# Minibinder edits against a DUF6265 protein

The target was a DUF6265 domain-containing protein from Janthinobacterium agaricidamnosum, possibly represented by a single domain. Its binding site lay across β-strands and their adjoining loops, mixing aromatic and aliphatic side chains with charged ones.

Target sequence: MTLLMTLASAALVFAASTSHAAVAAASETESVAKLSWLAGCWHAAGPAPRYEEKWTPASDGSISGTTLGMRDGKYQPFEFAQLRVTEPGQLAYVAKPNGAPPVVFNLLSGGKPNDFTFGNLDNDFPSRIVYHRDNANSLRVSIIGTLKGKFTTVQIPMTRGKCETK

Starting design, a helical minibinder of 79 residues: SSERADAVYDLLEELYARDPEKARELKAAFRDARSAASSSGSSGAARALERFIRRIAETFPGFSPKSIIAILLAALEER

Co-folded model of the target and the binder:
């Protein structure tokens, strides 16, 4: 029936017409969405110093994180970071040290599933930060770079836990 | 392992090359914090290590606080 086919065709055209902007927005959200498992609070294993990474759920194309250290029984912030698209096709870890300009670590290609390697060769240390998901409650953060001309890798196993700060 | 403990000394040596006076002060502070951390569950040790991390990050902004914490955690686990 011609009217029904016209309405169906118009619906398909509307979906196609709106899909360009929606596809671009969904693509950016999807890139950050691959890291949505990071949301929540993670605690480094071991006795001291204790620290927590607190990550928000994805919102407006970004995931925000805070690195917190223990002080007098309370966690205090040391570093703020964002996982976000900084330019088309480039997901990045944007570190915001206290009072200093942001440092951008770009997602490197060729990683394994559940491995996210962020790099910046111009940074003093580290030059790479790796987030590897072991399972729903376990991840490993690897801090990689060169110290005194020597390739250095330090890995921090972390477990999901209660957020100690609000 | 000894490789993790080496990372702390490699960090300090790198900082020493950049600012010997500040690095010397930080090396002394790390030694004191490490000694305090050998006692179990001490809040004083935790406070000393936190101050040490913060001082490095403020003095040498090209070194991320996350990386300093990672190196220190590895060194303290060697005890």
């Amino acid at each position: 029936m011609t009217l029904l086919m016209t309405l169906a065709s118009a619906a398909l055209v509307f979906a196609a017409s709106t899909s360009h902007a929606a596809v671009a927005a969904a693509s950016e959200t999807e890139s950050v969405a691959k890291l949505s498992w990071l949301a929540g609070c993670w605690h480094a294993a071991g006795p001291a110093p204790r620290y927590e990474e607190k990550w928000t759920p994805a919102s407006d194309g970004s995931i925000s994180g805070t690195t917190l250290g223990m002080r007098d029984g309370k966690y205090q912030p040391f570093e703020f970071a964002q996982l976000r698209v900084t330019e088309p096709g480039q997901l990045a870890y944007v570190a915001k040290p206290n009072g200093a300009p942001p440092v951008v670590f770009n997602l490197l290609s060729g990683g394994k599933p559940n491995d996210f390697t962020f790099g910046n060769l111009d940074n003093d240390f580290p030059s790479r930060i790796v987030y590897h998901r072991d399972n729903a409650n376990s991840l490993r953060v690897s801090i990689i770079g060169t110290l005194k001309g020597k390739f250095t890798t330090v890995q921090i196993p972390m477990t999901r836990g209660k957020c100690e700060t609000k | 392992s000894s490789e993790r403990a080496d990372a702390v000394y490699d960090l300090l040596e790198e900082l020493y090359a950049r600012d010997p006076e500040k690095a010397r002060e930080l090396k002394a502070a790390f030694r004191d914090a490490r000694s305090a951390a050998s006692s179990s569950g001490s809040s004083g040790a935790a406070r000393a290590l936190e101050r040490f991390i913060r001082r490095i990050a403020e003095t040498f902004p090209g070194f991320s606080p996350k990386s300093i914490i990672a190196i220190l955690l590895a060194a303290l686990e060697e005890r």

All structures and outcomes here were computed, not measured. Each mutant was made from the running best and compared with it, and edits always refer to binder residues.

## R18Y+F63E

Both edits lay in binder loops. R18 formed a salt bridge with target D124, while F63 packed against target D124 and F125. The mutant ranked worse and had no reliable pose. Glutamate may have been poorly suited to a spot beside an acid and an aromatic ring, though the lost salt bridge could also have mattered.

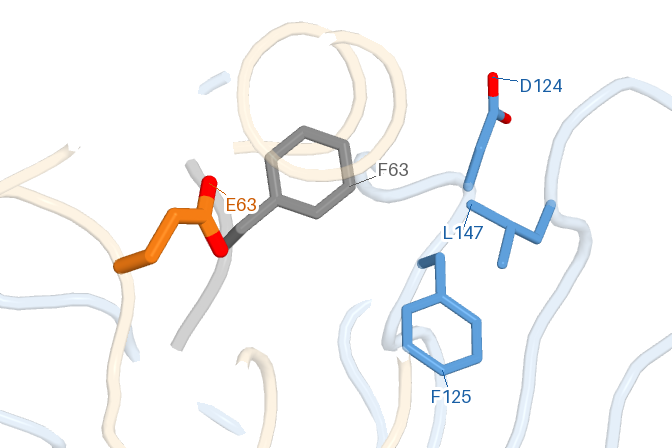
F63E near target D124, F125 and L147, with the old side chain gray, the new one orange and target residues blue. Only one of the repeated predictions is pictured each time, with dashes for its possible hydrogen bonds; the text counts only contacts that most of the models share.

## R4Y+R18K

R4, in helix 1, had no consistent target contact, and R18 paired with target D124. The modelled interaction got much weaker, with no dependable placement of the binder. Since lysine kept the positive charge, the original contacts offered little explanation.

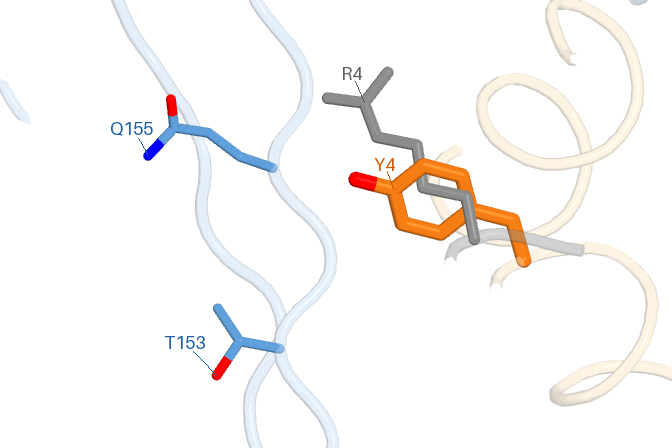
R4Y, overlaid on the earlier design's pose, near target T153 and Q155.

## R47K+I71A

R47 in helix 3 made a salt bridge with target D72, and I71 in helix 4 rested on target F125. The pair was predicted to be strongly deleterious. No trustworthy pose emerged, but losing hydrophobic bulk against F125 seemed a likelier cause than exchanging one basic residue for another.

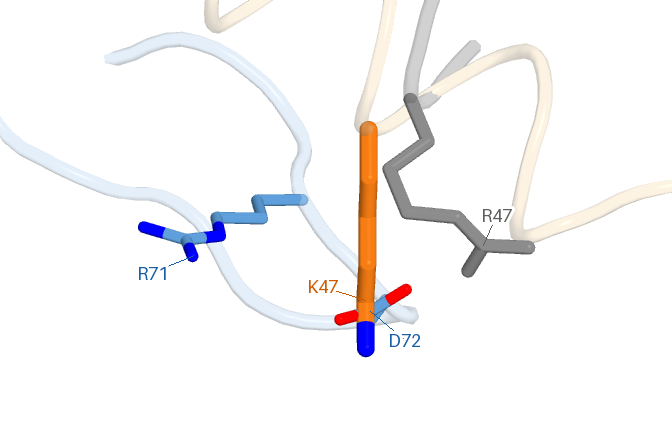
R47K, superimposed on the earlier design's pose, beside target R71 and D72.

## K66L+S67L

In helix 4, K66 formed a salt bridge with target E53, hydrogen-bonded to target T67, Y93 and Y131, and packed on target I143. S67 lay against target F125 and P126. This mutant ranked far worse, and its binding mode was uncertain. Leucine could supply none of the lysine's polar bonds, which probably accounted for much of the loss.

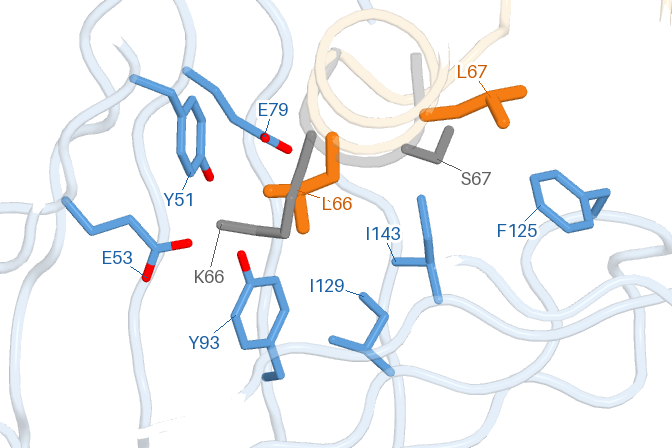
K66L+S67L among target Y51, E53, E79, Y93, F125, I129 and I143.

## K66Q+L76I

K66 held its polar network around target E53, whereas L76, further along helix 4, only grazed target A48 and P49. The modelled interaction weakened sharply, leaving no credible pose. Glutamine can hydrogen-bond but is shorter and uncharged, suggesting that polarity alone was insufficient at position 66.

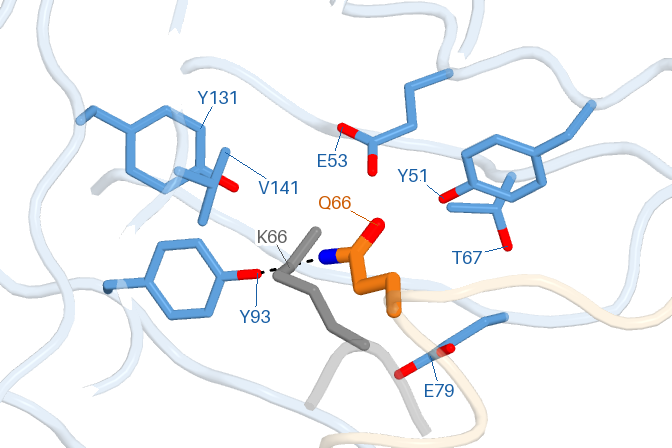
K66Q with target E53, T67, Y93 and Y131.

## E50P+R54Q

In helix 3, E50 packed on target R71 and F78 and hydrogen-bonded to that arginine's backbone. R54 also lay on target F78, close to the like charge of target R71. The edits were predicted to be deleterious, and the binder could not be placed reliably. Proline may have distorted the helix, outweighing any relief of charge repulsion.

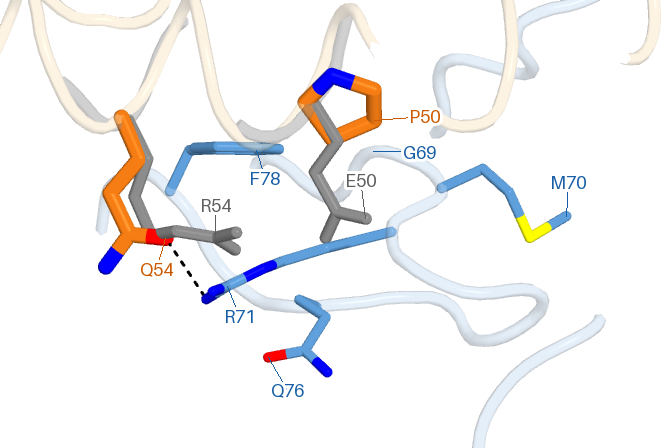
E50P+R54Q facing target G69, M70, R71, Q76 and F78.

## E13D+E77L

E13 in helix 1 packed against target K148 and formed a salt bridge with it. E77 in helix 4 brushed target A45, G46 and P47. The result ranked far worse, without a dependable pose. One edit conserved charge and the other was peripheral, so the contacts did not explain the drop.

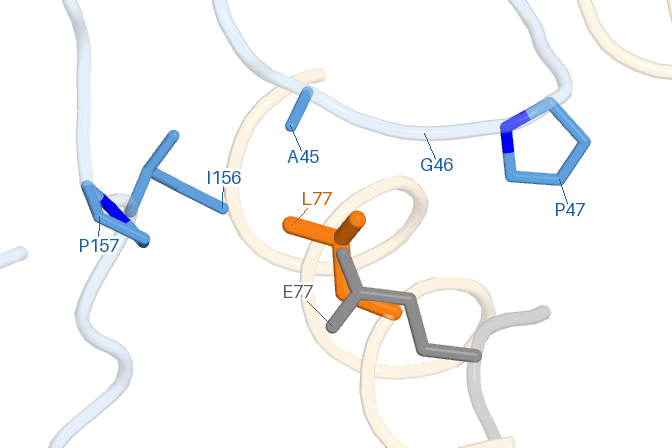
E77L near target A45, G46, P47, I156 and P157.

## R47Y+K66Y+I69A

R47 paired with target D72, K66 paired with target E53, and I69 in helix 4 packed on target Y51 and F78. Together the edits were predicted to be highly deleterious, and the pose was unresolved. Removing charge pairs while shrinking a hydrophobic side chain gave several plausible causes.

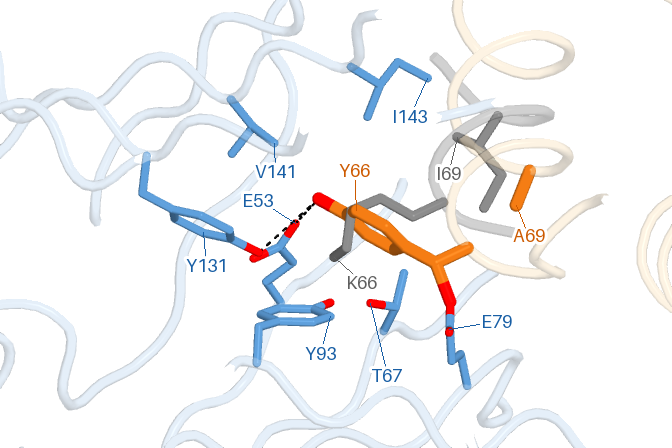
K66Y+I69A with target E53, T67, E79, Y93, Y131 and I143.

## A7W+E50L+I53N

A7 in helix 1 lightly touched target L147, T152 and V154. In helix 3, E50 contacted target R71 and F78, and I53 also packed on that phenylalanine. The modelled interaction became much weaker, with no convincing pose. Tryptophan may have crowded the interface and asparagine probably suited F78 poorly, so leucine's own effect remained unknown.

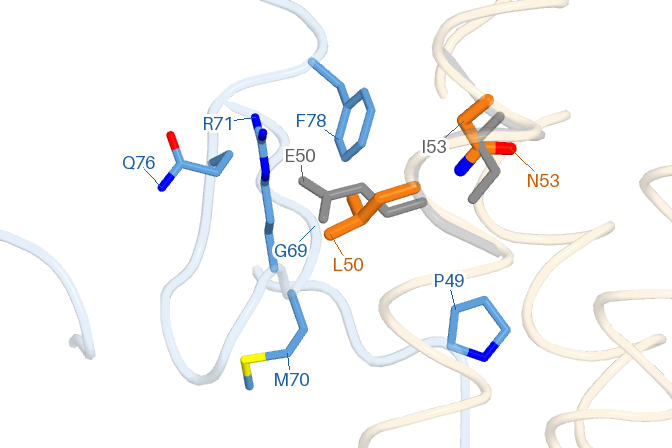
E50L+I53N, laid onto the earlier design's pose, near target G69, M70, R71 and F78.

## R47D+E50F

R47 formed its salt bridge with target D72, while E50 lay against target R71 and F78. This mutant ranked far better and became the running best.

D47 found a new salt-bridge partner in target K74, and F50 spread over target G69, M70, K74, Q76 and F78. Binder R54 also gained a hydrogen bond to target Q76. A broad ring plausibly covered the surface beside the glycine better than glutamate had, although the two edits were not tested separately.

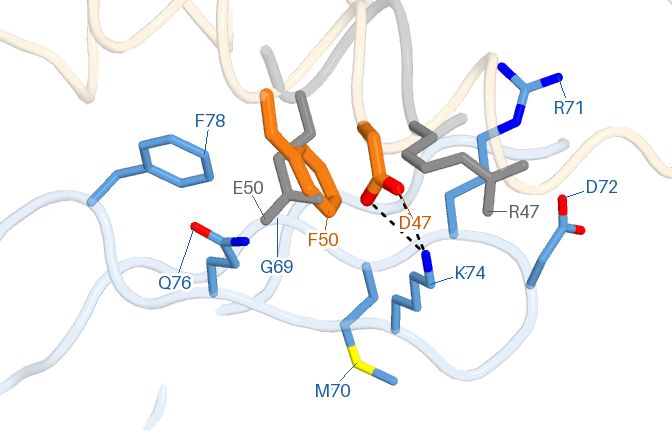
E50F+R47D with target G69, M70, R71, D72, K74, Q76 and F78.

## I53V+A70L

I53 packed on target F78, and A70 in helix 4 touched target I156. The modelled interaction got stronger, and both edits were carried forward.

V53 kept the F78 contact, while L70 reached target Y51, V141, I143 and I156. Leucine probably filled hydrophobic space that alanine had left open, though valine may have contributed. The gain came despite binder R18 no longer packing on target D124.

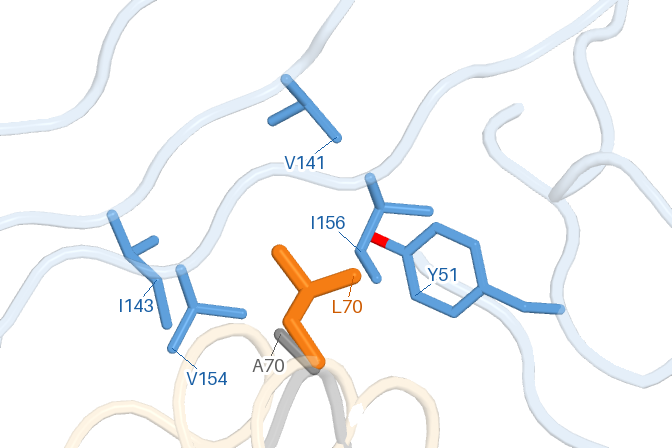
A70L among target Y51, V141, I143, V154 and I156.

## S42Y+L49F+A74Q

Neither S42, in a loop, nor L49, in helix 3, had a stable target contact in the running best. A74 in helix 4 skimmed target V154 and I156. The combination ranked worse.

Y42 packed on target A48, F49 only grazed target P49, and Q74 packed on target V154. These peripheral gains may have been outweighed by the loss of the salt bridge between binder E13 and target K148.

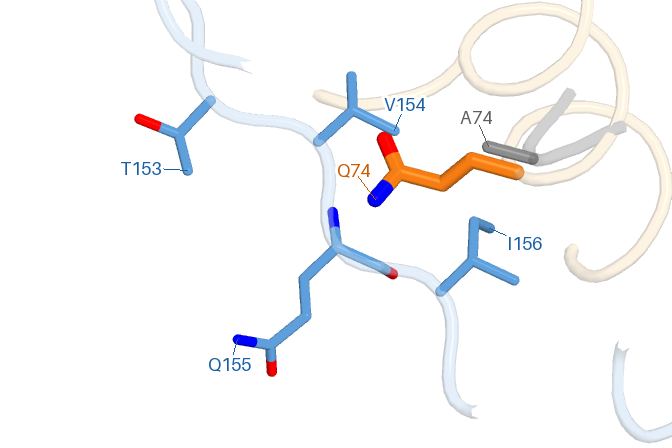
A74Q beside target T153, V154, Q155 and I156.

## E13D+L49F+R51D

E13 paired with target K148, and L49 lacked a lasting contact. R51 in helix 3 made a salt bridge with target D72 but sat near the positive target R71. The set was predicted to be beneficial and became the running best.

D13 kept the K148 salt bridge, F49 packed on target P49, and D51 formed a salt bridge with target R71. Turning repulsion into attraction was a likely source of the gain. E13D and L49F had each appeared in a lower-ranking mutant, so their effects may have depended on the accompanying edits.

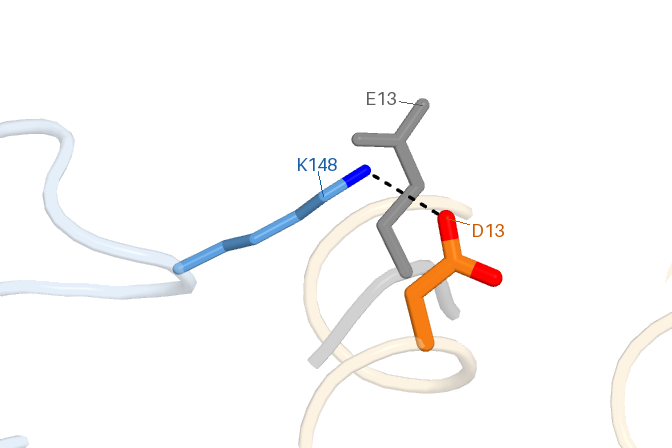
E13D next to target K148.

## A46L+F50Q+S67I

In helix 3, A46 packed on target P49, and F50 covered target P49, R50, G69 and F78. S67 made only glancing contact with target F125, P126 and I143. The modelled interaction got far weaker.

L46 had no steady contact, and Q50 packed on target M70 and hydrogen-bonded to its backbone. I67 packed on target P126, I129 and I143, but binder F49 lost target P49. The new contacts apparently could not replace the aromatic packing of helix 3.

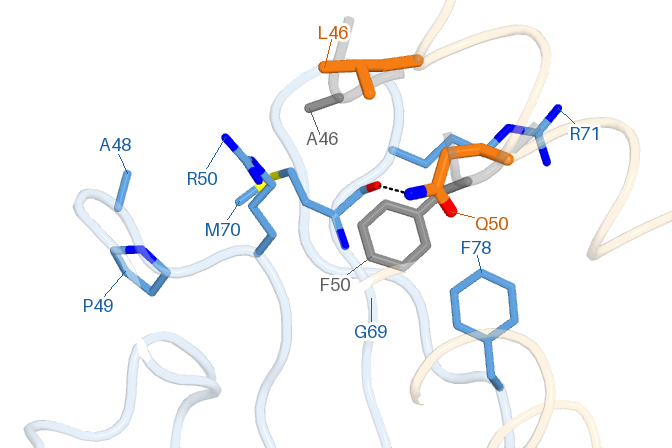
F50Q+A46L near target P49, R50, G69, M70 and F78.

## D6Q+K66H

D6 in helix 1 had no regular target partner. K66 paired with target E53, hydrogen-bonded to target Y93 and Y131, and contacted target T67 and E79. The mutant ranked worse.

Q6 scarcely reached target K150. H66 hydrogen-bonded to target Y51 and E53 but lacked the salt bridge and the bonds to Y93 and Y131. With the other edit so peripheral, this was the clearest suggestion that lysine's reach and charge mattered.

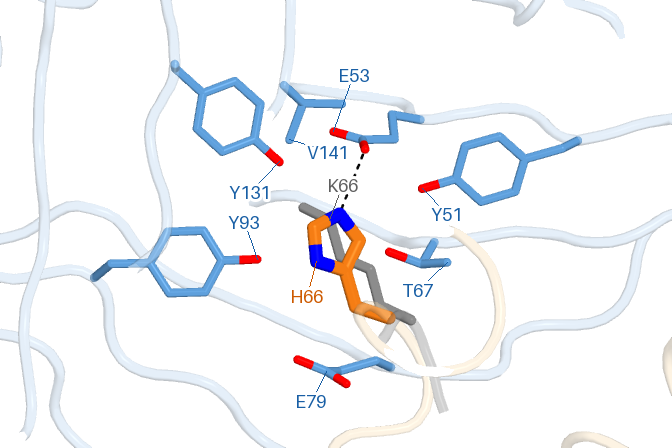
K66H among target Y51, E53, T67, E79, Y93 and Y131.

## F49I+K66M+L73F

F49 rested on target P49, K66 bonded to target E53, Y93 and Y131, and L73 in helix 4 packed on target P49 and Y51. These edits were predicted to be strongly deleterious.

I49 just reached target R50, and F73 packed on target R50 and Y51, so both left the proline. M66 kept a backbone hydrogen bond with target E79 and packed on target I129, but made no polar side-chain bonds. A lysine-like shape without the amine seemed insufficient.

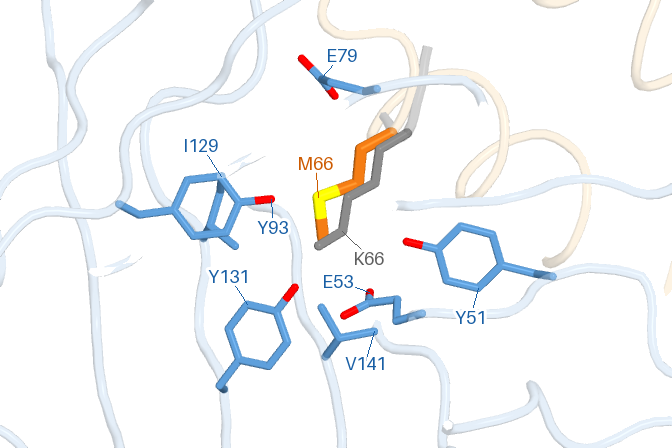
K66M with target E53, E79, Y93, I129 and Y131.

## R4N+L11W+K66I

In helix 1, R4 had no persistent contact and L11 packed on target L147. K66 occupied the polar site around target E53. The mutant ranked far worse and yielded no reliable pose. Isoleucine could not make lysine's polar bonds, and tryptophan may have been too bulky against L147.

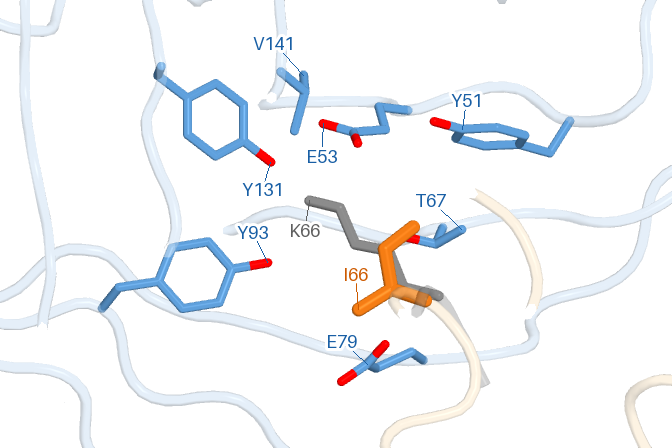
K66I near target Y51, E53, T67, Y93 and Y131.

## S42Y+A74Q

S42 had no stable target contact, and A74 lightly touched target V154 and I156. On this background the pair was predicted to be neutral, and the running best stayed.

Y42 packed on target P47 and A48, while Q74 packed on target V154 and hydrogen-bonded to the backbone of target Q155. Binder F63, however, lost its packing on target F125. The added rim contacts were perhaps too exposed to help, or were offset by that loss.

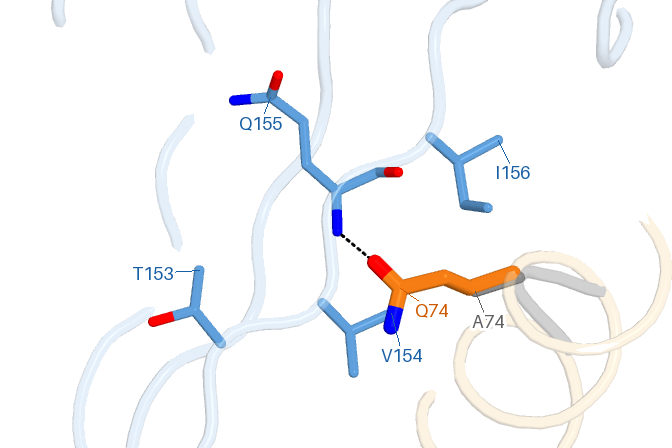
A74Q alongside target T153, V154, Q155 and I156.

## What the predictions favored

The overall best design carried E13D+R47D+L49F+E50F+R51D+I53V+A70L. It ranked far better than the start and had a confidently predicted interface.

Final sequence: SSERADAVYDLLDELYARDPEKARELKAAFRDARSAASSSGSSGAADAFFDFVRRIAETFPGFSPKSIILILLAALEER

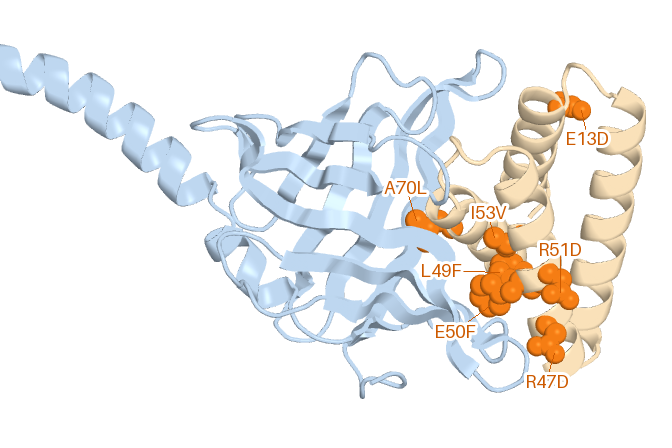
The final complex, with the target pale blue, the binder pale orange and side chains that differ from the start as orange spheres.

The predictions favored lysine at binder position 66, reaching target E53, Y93 and Y131. Every mutant that replaced it ranked worse, though each carried other edits.

Around it, they favored nonpolar packing from helices 3 and 4. Binder F50, V53, P65 and I69 covered target F78, while L70 filled the patch formed by target Y51, V141, I143 and I156. Binder F49 and L73 lay on target P49, and binder F63 and I71 on target F125.

At the edges, acidic side chains suited the target's basic ones. Binder D51 paired with target R71, and D10 and D13 with target K150 and K148, beside binder L11 on target L147. Binder D47 ended up packed on target R71 and near the like charge of target D72, so its own value was less certain.

The predictions argued against removing the charge at binder position 66, placing proline in helix 3, or making the hydrophobic contacts polar or cutting them to alanine. Extra rim contacts at positions 42 and 74 brought no predicted gain. Because edits always came in groups, these preferences were inferences from combinations.